The target is a nuclear transport factor 2 family protein from Algoriphagus.

Target sequence: MSMTEKEQILICEAKFLRAMASGDLALLDSLLDSRLVFHIPSGQFMTKEMDLENFRSVPMKMHQISSEEPIISVFEGVSIVSVVVHLNAEYSGKPVQGKFRHIRIWKKSRENAWKVIGGSGIMLQ

Starting nanobody, numbered sequentially along the chain: QVQLQESGGGLVQAGGSLRLSCTYSGQTSSINWMGWFRQAPGKERETVATINRSGSIAQYADAVKGRFTISRDNAKDTVYLEMNSLKPEDTAVYYCASIVYFGGFLLSENWGQGTQVTVSS

Here is the predicted structure of the unmutated complex.
Amino acid sequence: MSMTEKEQILICEAKFLRAMASGDLALLDSLLDSRLVFHIPSGQFMTKEMDLENFRSVPMKMHQISSEEPIISVFEGVSIVSVVVHLNAEYSGKPVQGKFRHIRIWKKSRENAWKVIGGSGIMLQ
Amino acid sequence: QVQLQESGGGLVQAGGSLRLSCTYSGQTSSINWMGWFRQAPGKERETVATINRSGSIAQYADAVKGRFTISRDNAKDTVYLEMNSLKPEDTAVYYCASIVYFGGFLLSENWGQGTQVTVSS
């Protein structure tokens, strides 16, 4: 049985959420393309280096991070994921809870590994 | 909440220099990024420069690279923008912002009221 690209992306999405929840920098580094572009609503670009530095230096404790069923559009070697993510965390000693819509763009590398190359996220409530 | 106050704007001749300051207060322990943004009349607000909590990572818009320097002094709760070799196209209202961002989650965003920079030809 061979996995479809959609099935591969579901595995990658689960790895990505697990890496964020555990602060696993090595796993995050392996899932992020060096030329990653991510926008936040202020218009600022967030690069791979900035994202990894946030995980390294930010005093956040993840209690729970989970996703609803993602919408996945597969193009050969590229996949676009739209997903609602639920966050329950503690940031600098204060509770943070939220519901966010993320778009993530995955591209298959020459080594047949999927890497995030772009995305954006907004708070829903 | 985080409160932000910009200062240091003014009128300057092309080729001149200015230093903007942004003092922040309130719930500042959670801020992981500070930035300077600008908005010229009739244009969208754009990023000028951003800097992380430790000051180890700074990013600049292409239009200001080599001319502007962002820095921060956490002991004084202040972020600076050193602007050199100013051009008329740098004329804008400059805003300071604090950002709490983590792993694709924008948790908070606070803006100052802005300071005018006018560069005459």

All structures and effects on binding described here are computational predictions, not measurements.

## Mutant 1: F102W, G104S

With the CDR3 swaps F102W and G104S, predicted affinity rises far above that of the starting design. W102 keeps the phenylalanine's contacts with target F55, V58, M60 and M62, leaves N54 and reaches M20 and I65, suggesting that the larger ring fills a hydrophobic pocket more completely. S104 meets target F38, and its backbone hydrogen bond moves from target H102 to D51. Neither swap can be credited alone, and both pass into the reference, the best design so far.

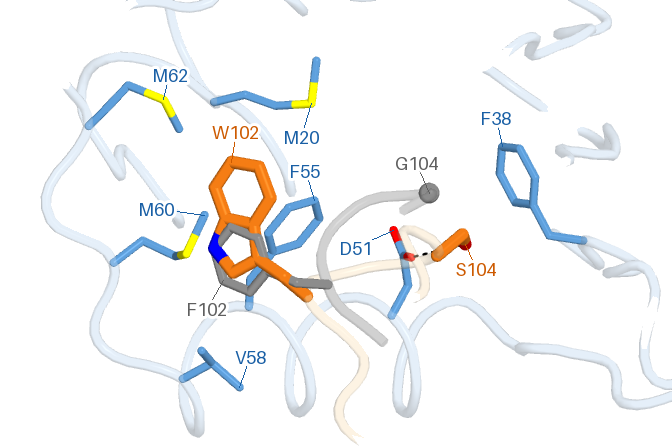
F102W and G104S, with old side chains in gray, new ones in orange, and target residues including M20, F38 and D51 in blue. Each close-up shows one of several predicted models, with close polar atoms joined by dashes; a bond that most other predictions lack is treated as absent in the text.

## Mutant 2: V100P, W102T, G103Y

Combining V100P, W102T and G103Y gives a mutant that scores far below the reference. It cannot be placed reliably on the target, so its contacts are unknown. Plausibly, threonine underfills the tryptophan's pocket, while proline and the loss of glycine restrict the CDR3 backbone.

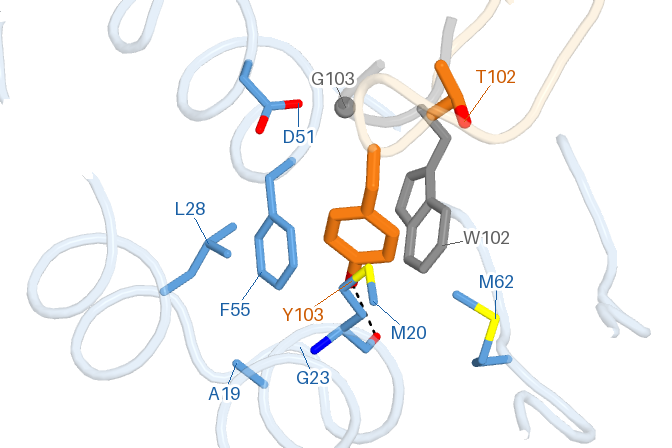
W102T and G103Y, shown with target M20, D51, F55 and M62.

## Mutant 3: T50V, L107I, S108N

The mutant carrying T50V, L107I and S108N ranks lower than the reference. V50 in CDR2 still rests against target Q44, and I107 keeps target M60 while exchanging Y91 for V96. N108 loses the serine's hydrogen bond to target Y91, and binder framework residue T47 loses its bond to the backbone of target S42. These polar losses may explain the decline.

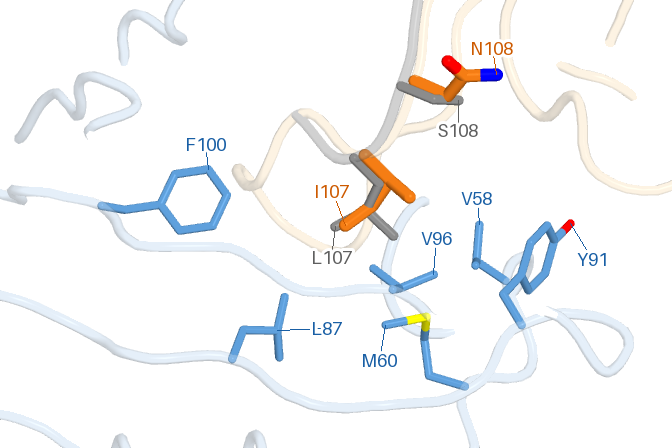
L107I and S108N near target M60, Y91 and V96.

## Mutant 4: S30G, F105M, S108D

The modelled interaction gets stronger with S30G, F105M and S108D, and this mutant becomes the reference. D108 preserves the hydrogen bond to target Y91 and adds a salt bridge to K94, the likeliest source of the gain. M105 stays against target F100 and H102 but gives up M20 and V85. In CDR1, G30 only grazes the target, and neighboring S29 takes over the hydrogen bond to target S92.

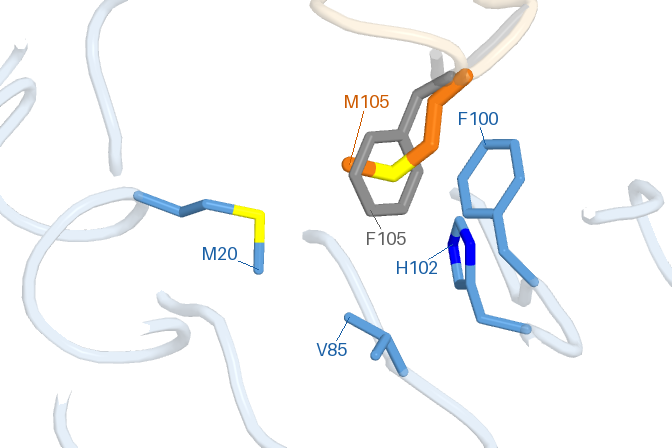
F105M with target M20, V85, F100 and H102.

## Mutant 5: W33F, S104R, L107Q

Predicted affinity falls sharply with W33F, S104R and L107Q. F33 still lies on target M46 and M50 but lacks the indole NH that can bond to N54. R104 reaches target F16 and forms a salt bridge with D51, while Q107 abandons hydrophobic target M60 and V96 to bond with S42. The binder shifts, and its S29, N32 and T47 lose their hydrogen bonds, so the new polar contacts appear to come at the expense of overall fit.

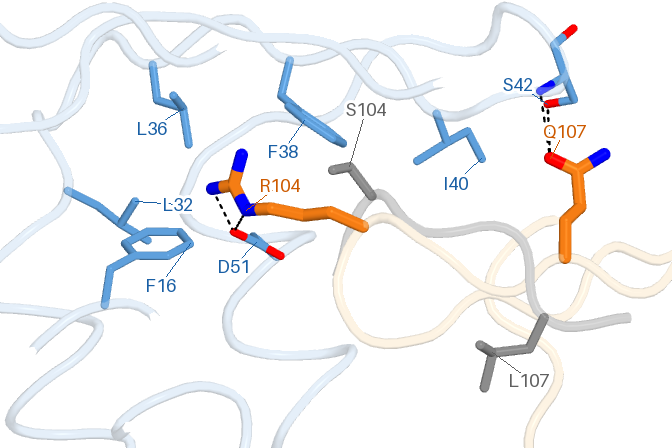
S104R and L107Q near target F16, F38, S42 and D51.

## Mutant 6: G103L, S104K, L106I

Together, G103L, S104K and L106I make the modelled interaction much weaker. L103 forfeits the glycine's backbone hydrogen bond to target N54 and touches M20, which binder W102 no longer reaches, hinting at competition for space. K104 keeps target F38 but loses the bond to D51, and I106 loses contact with target M123.

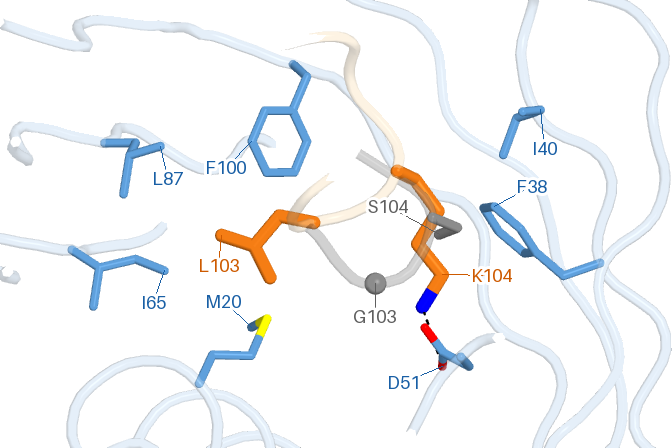
S104K and G103L among target M20, F38, I40 and D51.

## Mutant 7: G30I, I57V, Y101N

After G30I, I57V and Y101N, the design ranks far lower than the reference. Y101 spans target I40, Q44, M46 and N54 and hydrogen bonds to Q44, whereas the smaller asparagine retains only I40 and a backbone bond to N54. Losing that broad aromatic surface is probably costly. V57 also leaves target M50, and although I30 gains target Y91, binder S29, N32 and W33 lose their hydrogen bonds.

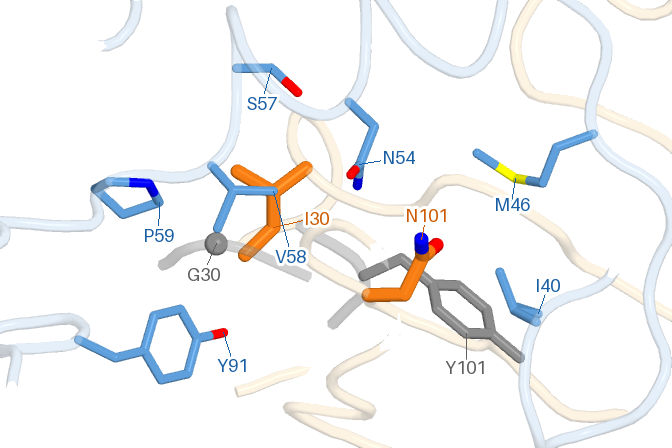
Y101N and G30I with target I40, M46, N54 and Y91.

## Mutant 8: N32D, T50R

Predicted affinity is much lower with N32D and T50R. D32 preserves the hydrogen bond to target S57, though it introduces a charge. R50 trades the threonine's contacts with target Q44 for M50 and a bond to the F45 backbone. Binder W33 loses target M46, and binder S29 and T47 lose their bonds, so the long arginine may be unsettling the surrounding interface.

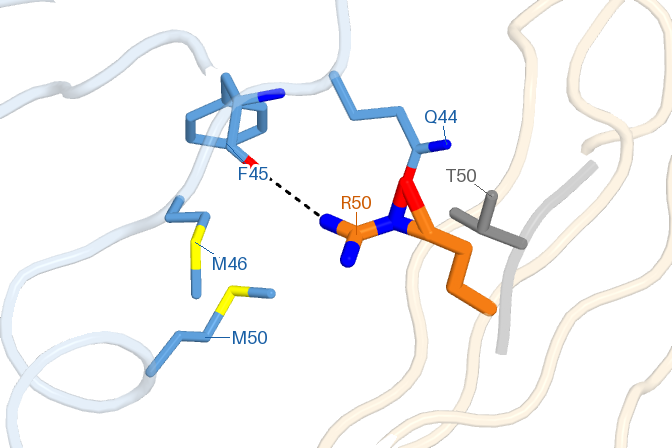
T50R beside target Q44, F45, M46 and M50.

## Mutant 9: Y101R, G103Q

The pair Y101R and G103Q scores far below the reference. Of the tyrosine's target partners, R101 keeps only I40, and Q103 meets target F55 but loses the backbone bond to N54. This echoes mutants 6 and 7 and suggests that CDR3 fits best with a ring at 101 and no side chain at 103.

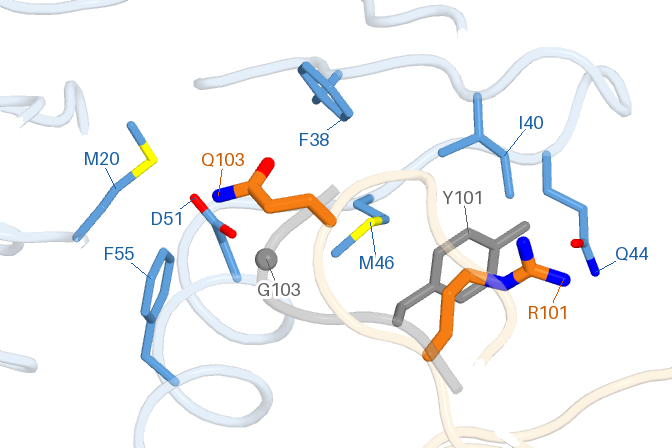
Y101R and G103Q near target I40, Q44, M46 and F55.

## Mutant 10: R53K, M105R, D108N

With R53K, M105R and D108N, the modelled interaction weakens greatly. Neutral N108 has neither the salt bridge to target K94 nor the hydrogen bond to Y91. R105 bonds to the backbone of target Q97, but leaves H102 and brings a charge near hydrophobic V96 and F100. Either change could be costly, whereas binder position 53 makes only glancing contact before and after.

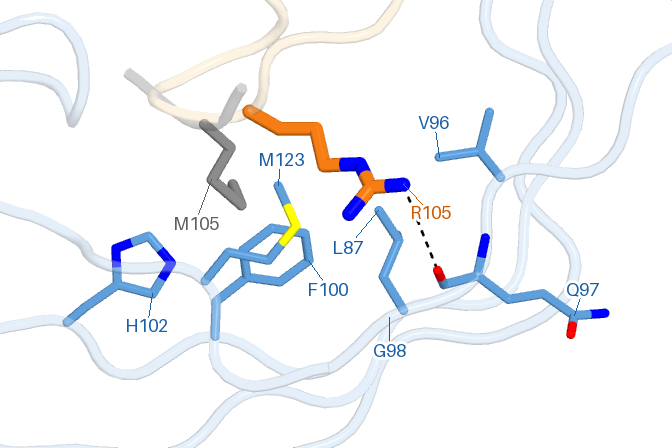
M105R with target V96, Q97, F100 and H102.

## Mutant 11: R53K, D108Q

Pairing R53K with D108Q lowers predicted affinity steeply. K53 again only skims the target. Q108 rests on target Y91 without the aspartate's hydrogen bond or salt bridge, and binder N32, T47 and G103 lose their bonds too. Because binder M105 is unchanged here, the case for a carboxylate at 108 grows, although R53K remains a confounder.

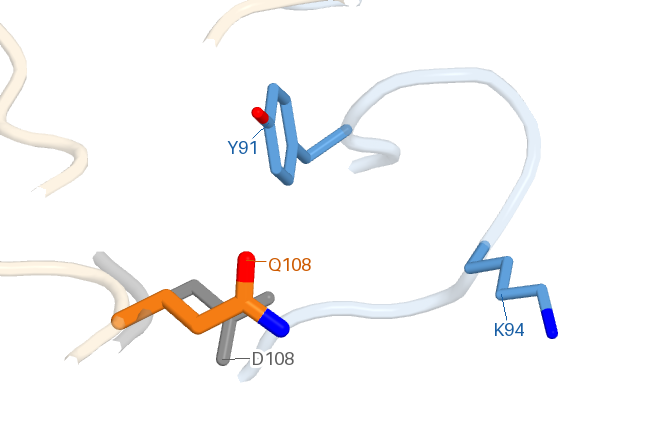
D108Q beside target Y91 and K94.

## Mutant 12: R53K, I57T, I99M

The combination of R53K, I57T and I99M scores above the reference and replaces it. The contacts do not explain the gain. K53 has no lasting partner, T57 lies on target M50 as isoleucine does, and M99 stays marginal to target Q44. Binder T50 even loses its bond to Q44, and L106 and L107 lose target M123 and M60, respectively. Since R53K is tolerated here, the other swaps probably account for the declines in mutants 10 and 11.

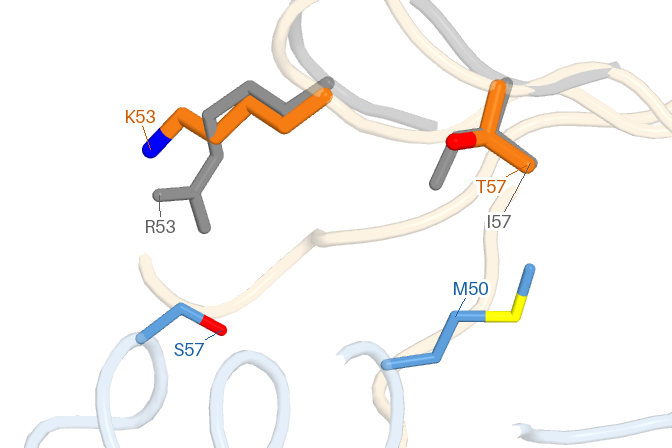
I57T and R53K with target M50 and S57.

## Mutant 13: N32L, Q59V

A mutant bearing N32L and Q59V ranks far lower than the new reference. L32 touches target N54, S57 and V58 but cannot supply the asparagine's hydrogen bond to S57. V59 in CDR2 loses the glutamine's bond to the backbone of target F45, and binder Y101 parts from target Q44 and M46. Nonpolar contact seems a poor substitute for these hydrogen bonds.

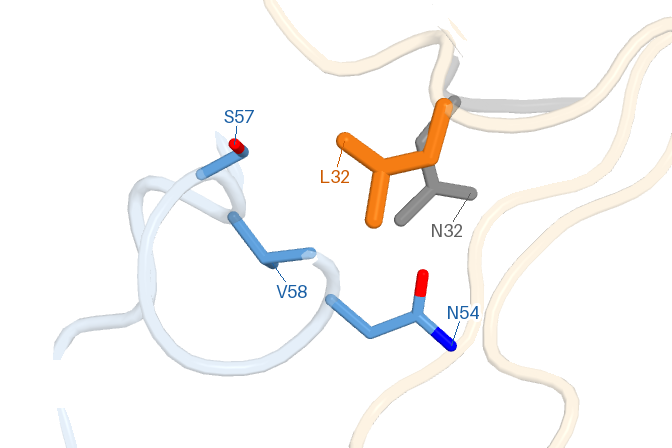
N32L near target N54, S57 and V58.

## Mutant 14: G30F, S104G

Predicted affinity drops a long way with G30F and S104G. F30 gains contact with target P59, Y91 and S92, but binder S29 loses its bond to S92, as it does alongside I30. G104 gives up target F38 and the backbone bond to D51, and binder Y101 loses target Q44. The result fits a useful role for S104, though bulk at 30 could also be responsible.

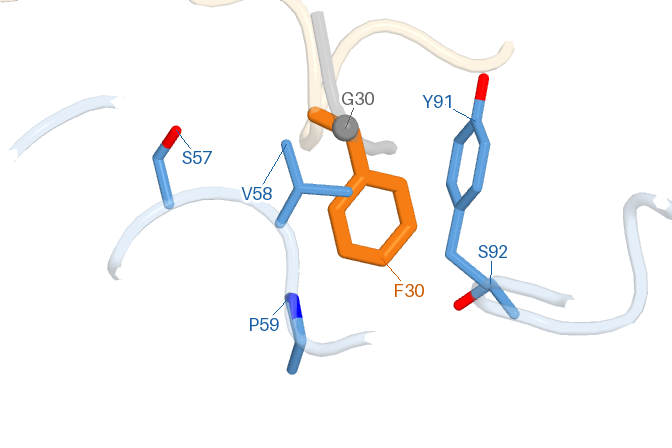
G30F with target P59, Y91 and S92.

## Mutant 15: N32Y, T57V, D108I

The swaps N32Y, T57V and D108I leave the modelled interaction far weaker. V57 keeps contact with target M50. Y32 and I108 both settle against target Y91, giving up the hydrogen bonds to S57 and Y91 and the salt bridge to K94. Again, packing apparently fails to compensate for lost polar pairings.

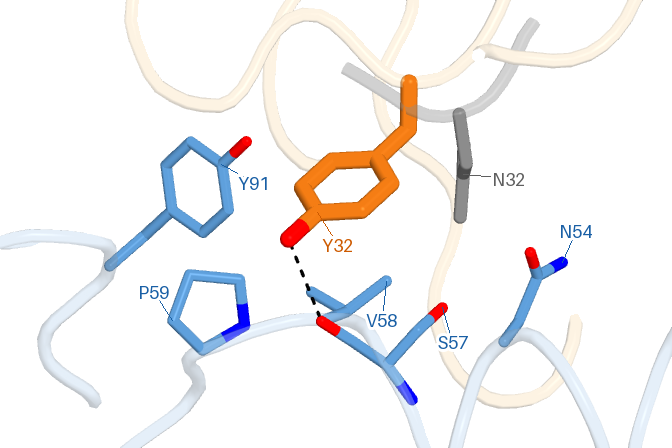
N32Y near target N54, S57 and Y91.

## What the predictions favor

The best design is mutant 12, which carries S30G, R53K, I57T, I99M, F102W, G104S, F105M and S108D. It ranks far higher than the start, and its interface is predicted with confidence.

Final sequence: QVQLQESGGGLVQAGGSLRLSCTYSGQTSGINWMGWFRQAPGKERETVATINKSGSTAQYADAVKGRFTISRDNAKDTVYLEMNSLKPEDTAVYYCASMVYWGSMLLDENWGQGTQVTVSS

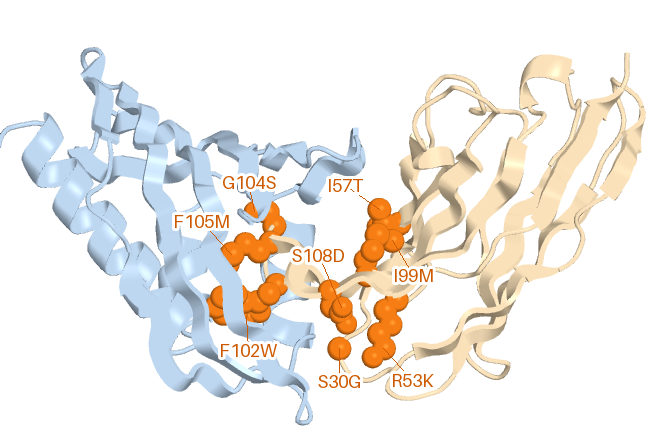
The final complex, with the target in pale blue, the binder in pale orange and side chains that differ from the start as orange spheres.

Because every mutant combines swaps, preferences at single positions are inferences. The predictions favor an interface centered on CDR3, with W102 in the hydrophobic pocket around target M20, F55, M62 and I65, and Y101 across target I40, Q44 and M46. Beside these rings they favor small residues, G103 and S104, whose backbones bond to target N54 and D51. Nonpolar side chains suit binder positions 105 and 107, and aspartate at 108 pairs with target Y91 and K94.

Outside CDR3, the predictions favor a small residue at 30, tryptophan at 33, threonine at 50, and hydrogen-bonding side chains at binder S29, N32, T47 and Q59. They disfavor removing the rings at 101 and 102, adding bulk at 103, placing long cationic residues at 50, 104 or 105, removing the charge at 108, and trading the polar contacts at 32 and 59 for hydrophobic ones.